Mutating a nanobody against a response regulator receiver domain

The target was a response regulator receiver domain-containing protein from Daejeonella.

Target sequence: MTGTNNKRILIVDDNEDISQVVGMVLSDKGYDVHSHSTGADIISTVLNVNPDLILMDIMLGEYDGRELCTMLKDNEETSEIPILLVSGAHDLHPKQNRADGFISKPFDIDYLLLRVARTIN

Starting nanobody, numbered sequentially along the chain: QVQLQESGGGLVQPGGSLRLSCAASGSISSKKVLGWYRQDPGKGRELVALIGGSFIPMYAGSVKGRFTISRDNAKNTVYLEMSSLKPEDTAVYYCNAYVRVSSRGTEQFWGQGTQVTVSS

Here is the predicted structure of the unmutated complex.
Amino acid sequence: MTGTNNKRILIVDDNEDISQVVGMVLSDKGYDVHSHSTGADIISTVLNVNPDLILMDIMLGEYDGRELCTMLKDNEETSEIPILLVSGAHDLHPKQNRADGFISKPFDIDYLLLRVARTIN
Amino acid sequence: QVQLQESGGGLVQPGGSLRLSCAASGSISSKKVLGWYRQDPGKGRELVALIGGSFIPMYAGSVKGRFTISRDNAKNTVYLEMSSLKPEDTAVYYCNAYVRVSSRGTEQFWGQGTQVTVSS
């Protein structure tokens, strides 16, 4: 596990099982993985974790990950952090958002790793 | 403490099927992530499939559609159903259990491996 050491990824997904499985895949590749199970307190969470990439699920219960992405991009302290939005089975067209990319579920291990590597730089 | 023992490997012709089993000697919590890795001689170990406590699976692209991972917590067993086997699937297959512990980070448990050989 080399070449990805010390890169930090924040997973924002309210499904604990998805967070753990995705987290294991990324950890296996050498990423430092953190998780947050809600859209609440997203700015403070991101500032505290200081991730190199955010994987943000669009469906976060009461929250919409696309709106949270806009909030993070509008905040001077967090605007430079790349964000990949994760969508479910429906085909979501990003309306007005500044995400760095999108990943549709379901995805396999290789596709997840490829998209993360391309985005996290 | 968890001890893992794989079984079900063997020699099979291309296009054939095998079912791997992994029995645990300790209780498998529904919060553990269970998985299968494989190692081909001369190559690194590859993550093949994972399954979480809610039975959500993930697969390597090379096996998606051909392999199915499942778990039976009552029997302390995880399975890998392999179909449409190819010579490229030849490897030692290892069962893995992943446990996240906050005060000690993460722990992994490995089986001894079972050989799968796909050859005409």
């Amino acid at each position: 596990m080399t070449g990805t050491n010390n890169k930090r990824i924040l997973i924002v997904d309210d499904n604990e099982d998805i967070s753990q499985v995705v987290g294991m895949v990324l950890s296996d590749k050498g990423y430092d993985v953190h998780s947050h199970s809600t859209g609440a307190d997203i700015i403070s969470t991101v500032l505290n974790v200081n991730p190199d990439l955010i994987l943000m699920d669009i469906m976060l219960g009461e929250y919409d990950g696309r709106e949270l992405c806009t909030m993070l991009k509008d905040n001077e302290e967090t605007s430079e952090i790349p964000i990949l939005l994760v969508s479910g089975a429906h085909d979501l067209h990003p309306k007005q958002n500044r995400a760095d990319g999108f990943i549709s579920k379901p995805f396999d291990i290789d596709y997840l790793l490829l998209r993360v590597a391309r985005t996290i730089n | 403490q968890v001890q893992l023992q794989e079984s079900g490997g063997g020699l099979v012709q291309p296009g054939g099927s095998l079912r791997l089993s992994c029995a645990a000697s300790g209780s498998i919590s529904s919060k553990k992530v269970l998985g299968w890795y494989r190692q081909d001689p001369g190559k690194g170990r590859e993550l093949v499939a994972l399954i979480g406590g809610s039975f959500i699976p993930m697969y390597a692209g090379s096996v998606k559609g051909r392999f199915t991972i499942s778990r039976d917590n009552a029997k302390n067993t995880v399975y890998l159903e392999m179909s449409s086997l190819k010579p490229e699937d030849t490897a030692v297959y290892y069962c893995n259990a992943y446990v996240r512990v906050s005060s000690r980070g993460t722990e992994q448990f490995w089986g001894q491996g079972t050989q799968v050989t796909v050859s005409s």

Every structure and every change in binding described here came from prediction, not measurement.

The first mutant changed the nanobody's leucine 50 to glutamate, glycine 52 to histidine and isoleucine 56 to lysine, all in CDR2. Leu50 had rested against target Val21 and Met24, Gly52 had grazed Asp17 and Val21, and Ile56 had covered Ile18. The mutant ranked far worse than the starting design, which remained the baseline. It could not be placed reliably on the target, plausibly because charges now faced a nonpolar helix surface.

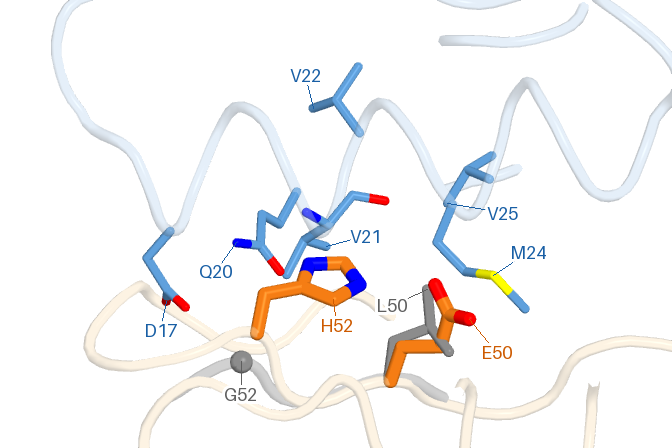
Leucine 50 to glutamate and glycine 52 to histidine are overlaid on the earlier pose, with old side chains gray, new ones orange and target residues, including Asp17, Val21 and Met24, blue. Each close-up shows one of several predicted models, with close polar atoms joined by dashes; the text goes by what most predictions agree on, which may be fewer bonds.

Next came valine 33 to serine in CDR1 and glutamine 108 to lysine in CDR3. The valine had touched target Gln20 and Val21, while the glutamine scarcely reached Met24. This pair ranked lower. Ser33 met target Met24 instead, and Lys108 formed a salt bridge with Asp28, which apparently did not make up for the lost packing.

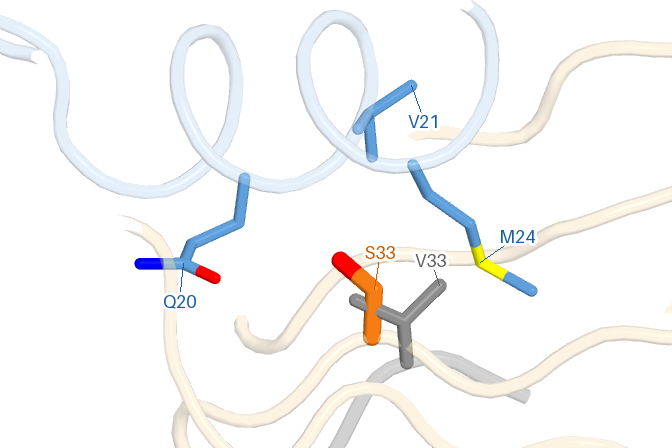
Valine 33 to serine is shown beside target Gln20, Val21 and Met24.

Valine 33 to leucine was then paired with phenylalanine 55 to leucine, altering the contact with target Gln20 and Val21 and a CDR2 residue that only brushed Asp17. The calculation strongly disfavored the result and gave no dependable complex. The longer side chain at 33 may have crowded the helix.

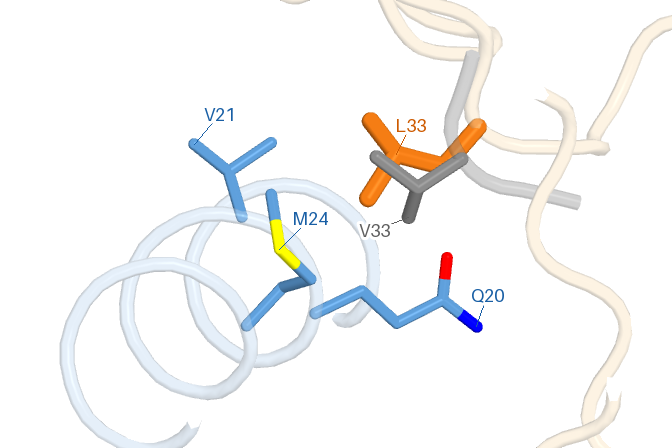
Valine 33 to leucine is shown with target Gln20, Val21 and Met24.

Another mutant combined valine 33 to threonine, glycine 53 to lysine and tyrosine 98 to tryptophan. The valine had faced target Gln20 and Val21, the backbone of CDR2's Gly53 had hydrogen-bonded to Asp17, and CDR3's Tyr98 had leaned on Met24. It ranked worse. Lys53 kept the backbone bond and added a salt bridge to target Glu16, while Thr33 and Trp98 both touched Met24. Losing the Val21 contact may have outweighed the new ion pair.

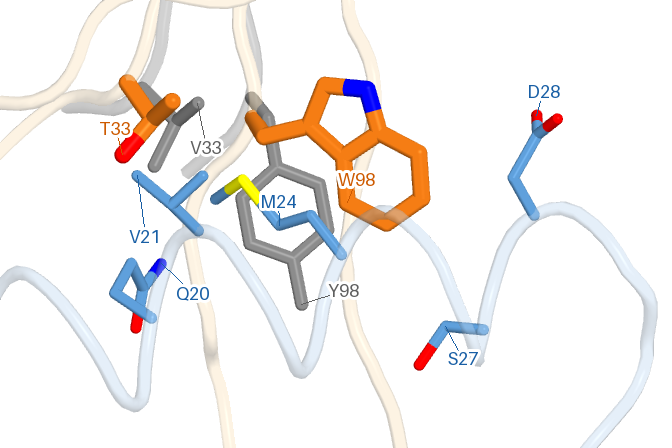
Valine 33 to threonine and tyrosine 98 to tryptophan appear with target Gln20, Val21, Met24, Ser27 and Asp28.

Lysine 31 to proline, glycine 52 to isoleucine and glycine 53 to glutamine followed. Lys31, in CDR1, had skimmed target Glu16 and Gln20, and both glycines had lain by Asp17. This mutant ranked far lower, with no trustworthy placement. Glycine lets a loop approach a surface closely, so a branched side chain at 52 may have held CDR2 away.

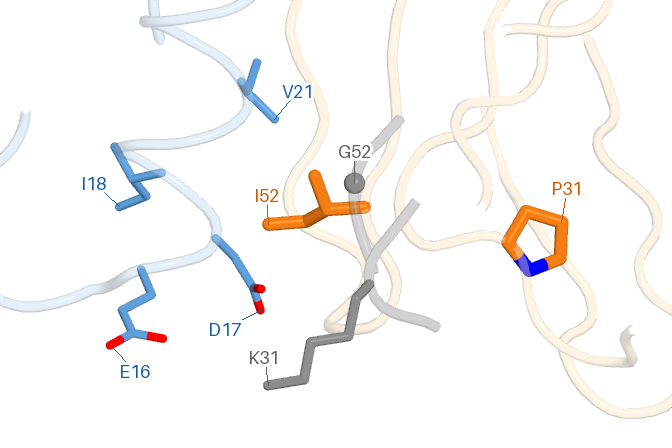
Glycine 52 to isoleucine and lysine 31 to proline appear with target Glu16, Asp17, Ile18 and Val21.

The next replacements were serine 54 to arginine, methionine 58 to tryptophan and tyrosine 98 to valine. Ser54 had bonded to target Asp17 and Tyr98 had touched Met24, while Met58 of CDR2 had nestled among target Val21, Val25, Phe107, Ile109 and Leu112. The set was heavily disfavored, and its position on the target was uncertain. A rigid indole might not fit a hollow that suited flexible methionine, though the other replacements could also have hurt.

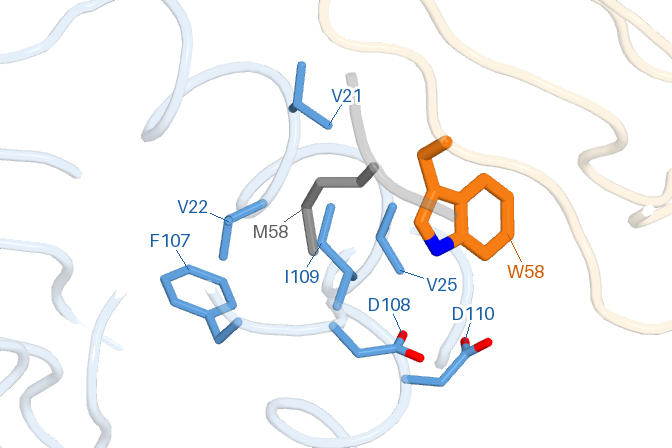
Methionine 58 to tryptophan is shown among target residues including Val21, Val25, Phe107 and Ile109.

Valine 33 to isoleucine, leucine 50 to lysine and isoleucine 56 to tyrosine altered residues that together had covered target Ile18, Gln20, Val21 and Met24. The mutant ranked far worse, and no convincing complex emerged. Burying a lysine against nonpolar side chains was one likely cost, as with glutamate earlier.

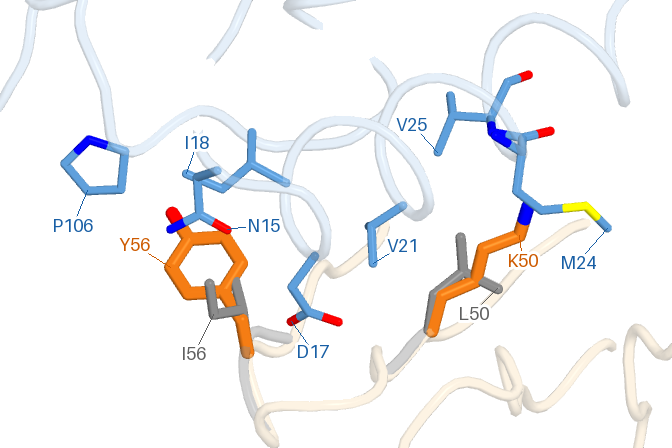
Isoleucine 56 to tyrosine and leucine 50 to lysine are overlaid on the earlier pose near target Asp17, Ile18, Val21 and Met24.

Glycine 52 to leucine came with tyrosine 59 to histidine and tyrosine 98 to valine. Gly52 had sat near target Asp17 and Val21, Tyr59 of CDR2 had shared a backbone hydrogen bond with Ile109, and Tyr98 had met Met24. The calculation ranked this much lower and could not settle on an arrangement. Added bulk at 52 or the missing ring at 98 could have been responsible.

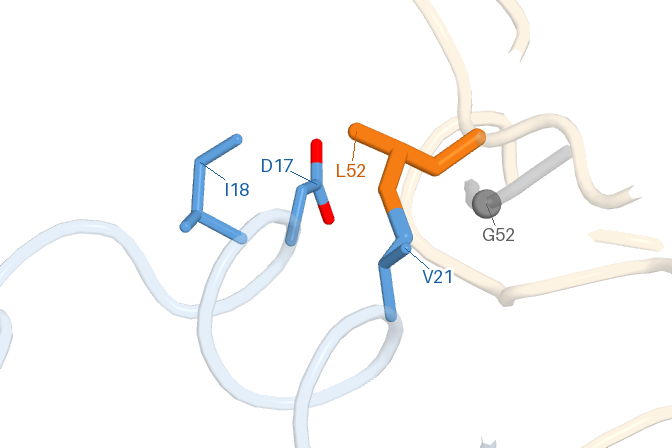
Glycine 52 to leucine is shown beside target Asp17, Ile18 and Val21.

Serine 54 to asparagine, isoleucine 56 to arginine and asparagine 96 to aspartate were tried together. Ser54 had engaged target Asp17, Ile56 had covered Ile18, and CDR3's Asn96 had just reached Met24. This too was strongly disfavored. With no reliable complex to inspect, the cost of placing charges beside nonpolar residues was only a possible explanation.

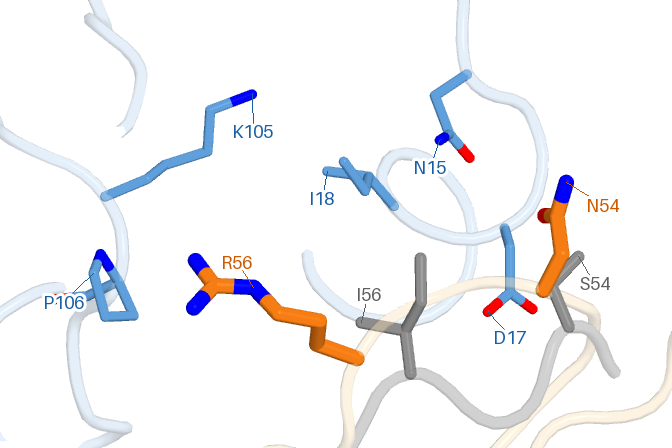
Isoleucine 56 to arginine and serine 54 to asparagine are overlaid on the earlier pose near target Asn15, Asp17 and Ile18.

The following mutant carried leucine 50 to valine, glycine 53 to lysine and valine 99 to arginine. Leu50 had touched target Val21 and Met24, Gly53 had bonded to Asp17, and Val99 in CDR3 had lacked a consistent partner. It ranked better and became the baseline. Val50 kept the Met24 contact, Lys53 bridged to target Glu16 while still holding Asp17, Arg99 brushed Gln20, and binder Met58 gained contact with Asp108. A positive charge probably suited this acidic end of the helix, but Lys53 had also appeared in a disfavored mutant, so it could not take sole credit.

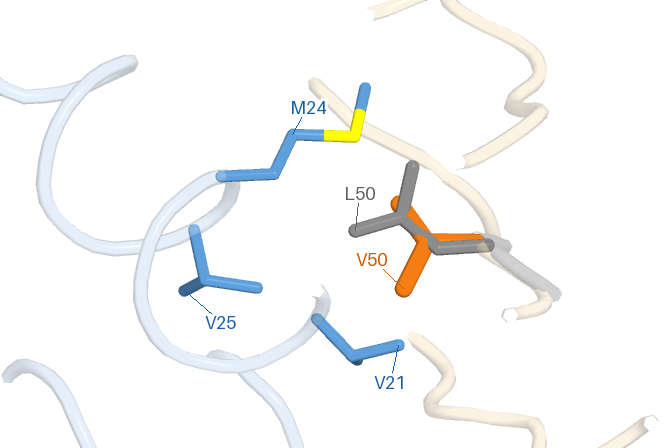
Leucine 50 to valine is shown against target Val21, Met24 and Val25.

Onto this baseline went isoleucine 51 to valine and phenylalanine 55 to glycine in CDR2, plus arginine 104 to glycine in CDR3. Ile51 had grazed target Val21, Phe55 had grazed Asp17, and Arg104 had made no lasting contact. The calculation favored the mutant, and all three replacements were carried forward. Their contacts were essentially unchanged and did not explain the gain.

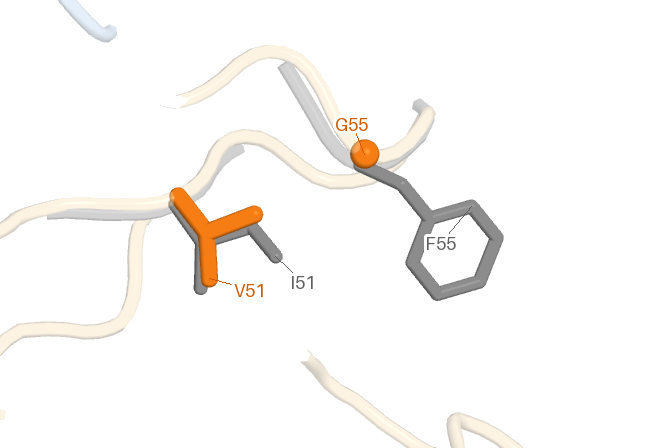
Isoleucine 51 to valine and phenylalanine 55 to glycine are shown, with no target residue near enough to draw.

Glycine 52 to aspartate was combined with tyrosine 59 to phenylalanine and asparagine 96 to aspartate. The glycine had skimmed target Asp17 and Val21, the tyrosine's backbone had bonded to Ile109, and the asparagine had brushed Met24. The mutant ranked far lower and yielded no credible complex. Aspartate at 52 may have both crowded the helix and repelled target Asp17.

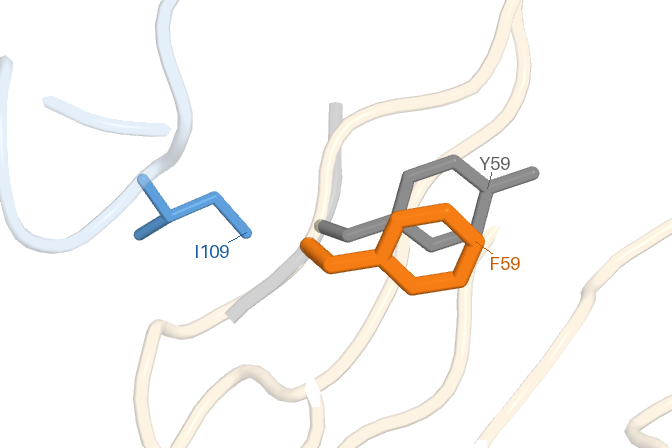
Tyrosine 59 to phenylalanine is shown beside target Ile109.

Serine 54 to glycine, isoleucine 56 to serine and arginine 100 to leucine came next. Ser54 had hydrogen-bonded to target Asp17, Ile56 had touched Ile18, and CDR3's Arg100 had made a backbone bond to Gln20 while lying against the target's own Val33. The ranking was about level, so the baseline stayed. Leu100 kept the arginine's contacts, binder residues 54 to 56 all bonded to Asp17, Asn96 settled against Met24, and Tyr98 bonded to the target's Gly23 backbone. These gains may have offset the loss of the Ile18 packing and the Ser54 hydroxyl.

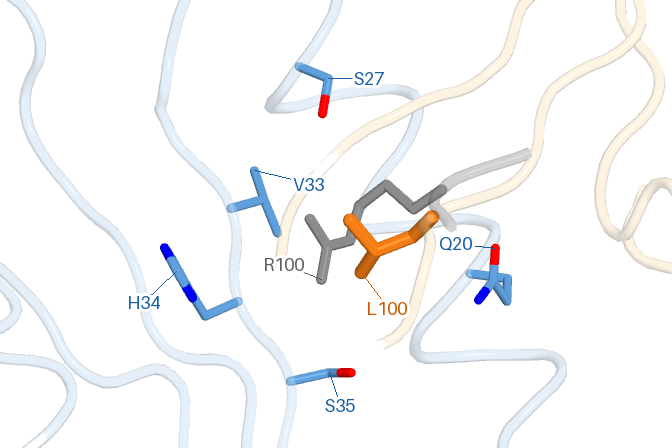
Arginine 100 to leucine appears with target residues including Gln20 and Val33.

Another mutant paired valine 33 to threonine with arginine 100 to leucine. The valine had covered target Gln20, Val21 and Met24, and the arginine had engaged target Gln20 and Val33. It ranked higher and became the baseline. Unlike the earlier threonine, Thr33 held Val21 as well as Met24. Leu100 preserved the arginine's contacts, and binder Asn96 and Tyr98 again gained their links to Met24 and Gly23. Leucine may have better suited the target's nonpolar Val33, though neither replacement was tested alone.

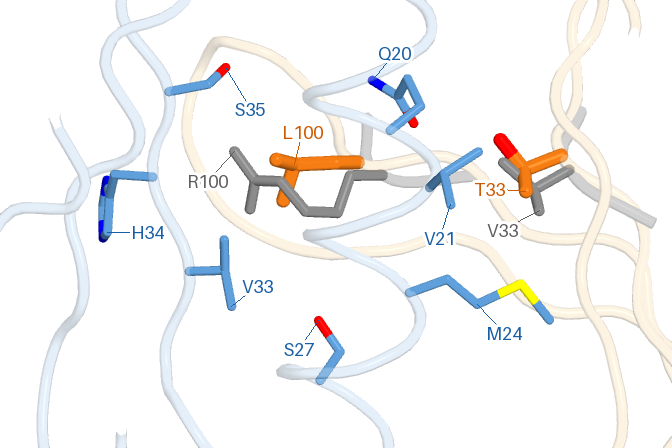
Arginine 100 to leucine and valine 33 to threonine appear near target Gln20, Val21, Met24 and Val33.

Serine 54 to glycine then accompanied tyrosine 98 to tryptophan. The serine had bonded to target Asp17, and the tyrosine had both packed against and hydrogen-bonded to Gly23, Met24 and Ser27. The ranking hardly moved, leaving the baseline in place. Trp98 traded those hydrogen bonds for added contact with target Gln20, while the backbones of Gly54 and Ile56 bonded to Asp17, perhaps an even exchange overall.

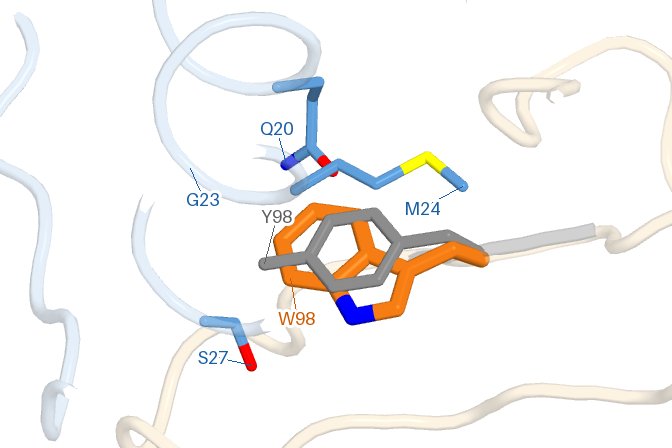
Tyrosine 98 to tryptophan is shown against target Gln20, Gly23, Met24 and Ser27.

Tyrosine 98 to tryptophan was also tried with two reversions, valine 50 to leucine and valine 51 to isoleucine. The tyrosine had the same partners as before, Val50 had touched target Val21 and Met24, and Val51 had grazed Val21. This ranked about equal and was not kept. Leu50 additionally reached target Val25 and Ile109, Ile51 still only grazed Val21, and Trp98 repeated its trade. Broader packing may have balanced the lost hydrogen bonds.

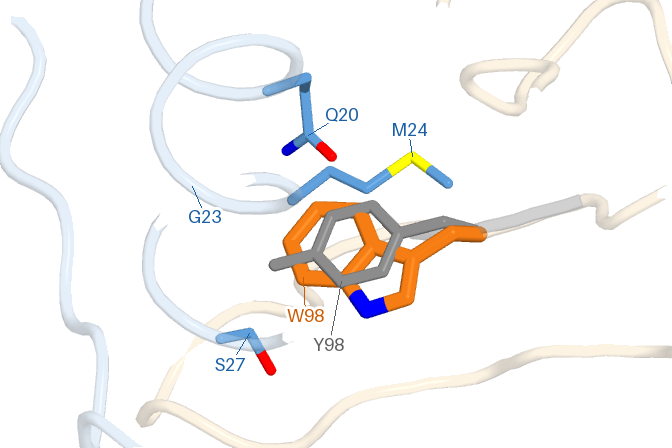
Tyrosine 98 to tryptophan appears beside target Gln20, Gly23, Met24 and Ser27.

Valine 51 to isoleucine, glycine 52 to glutamine and leucine 100 to isoleucine followed. Val51 and Gly52 had skimmed target Val21, the glycine also Asp17, and Leu100 had engaged target Gln20 and Val33. The calculation strongly disfavored them. Gln52 pressed against Asp17 and Val21, Ile51 drifted out of contact, and Ile100 left target Val33 while keeping Gln20. Binder Ile56 lost Asp17 and Ile18, and framework Tyr37 lost its bond to Asp28, suggesting that bulk at 52 pried the surfaces apart.

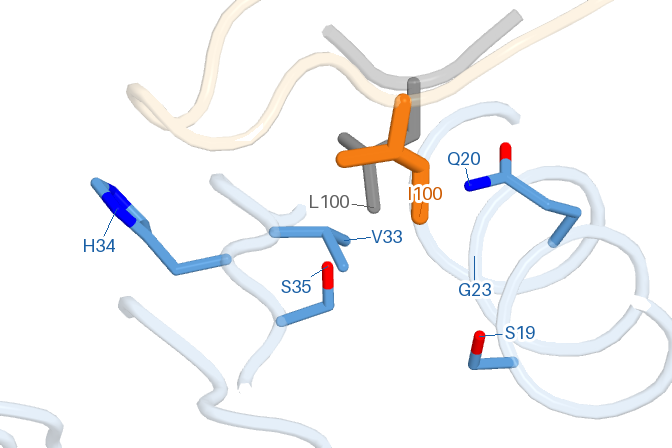
Leucine 100 to isoleucine is shown near target Gln20, Gly23 and Val33.

The best design carried Thr33, Val50, Val51, Lys53, Gly55, Arg99, Leu100 and Gly104. It ranked far better than the start, with a confidently predicted interface.

Final nanobody: QVQLQESGGGLVQPGGSLRLSCAASGSISSKKTLGWYRQDPGKGRELVAVVGKSGIPMYAGSVKGRFTISRDNAKNTVYLEMSSLKPEDTAVYYCNAYRLVSSGGTEQFWGQGTQVTVSS

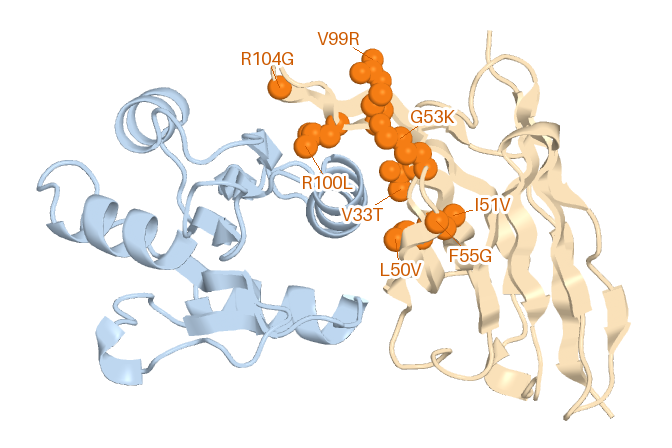
The final complex shows the target in pale blue and the nanobody in pale orange, with replaced side chains as orange spheres.

The predictions favored a binder that covered the target's nonpolar patch of Ile18, Val21, Met24, Val25 and Ile109 with uncharged side chains: a compact threonine or valine at 33, aliphatic residues at 47 and 50, flexible methionine at 58 and an aromatic ring at 98. At the edges, the favored design paired Lys53 with target Glu16, a small residue at 54 with Asp17, Tyr37 with Asp28, Leu100 with target Val33, and the backbones of binder residues 59 and 61 with Ile109 and Asp110. Every mutant that replaced Gly52 ranked far worse, as did those with a charge at 50, 56 or 96, more bulk at 33, or tryptophan at 58. Those looked like the changes to avoid, although each was tested only alongside other replacements.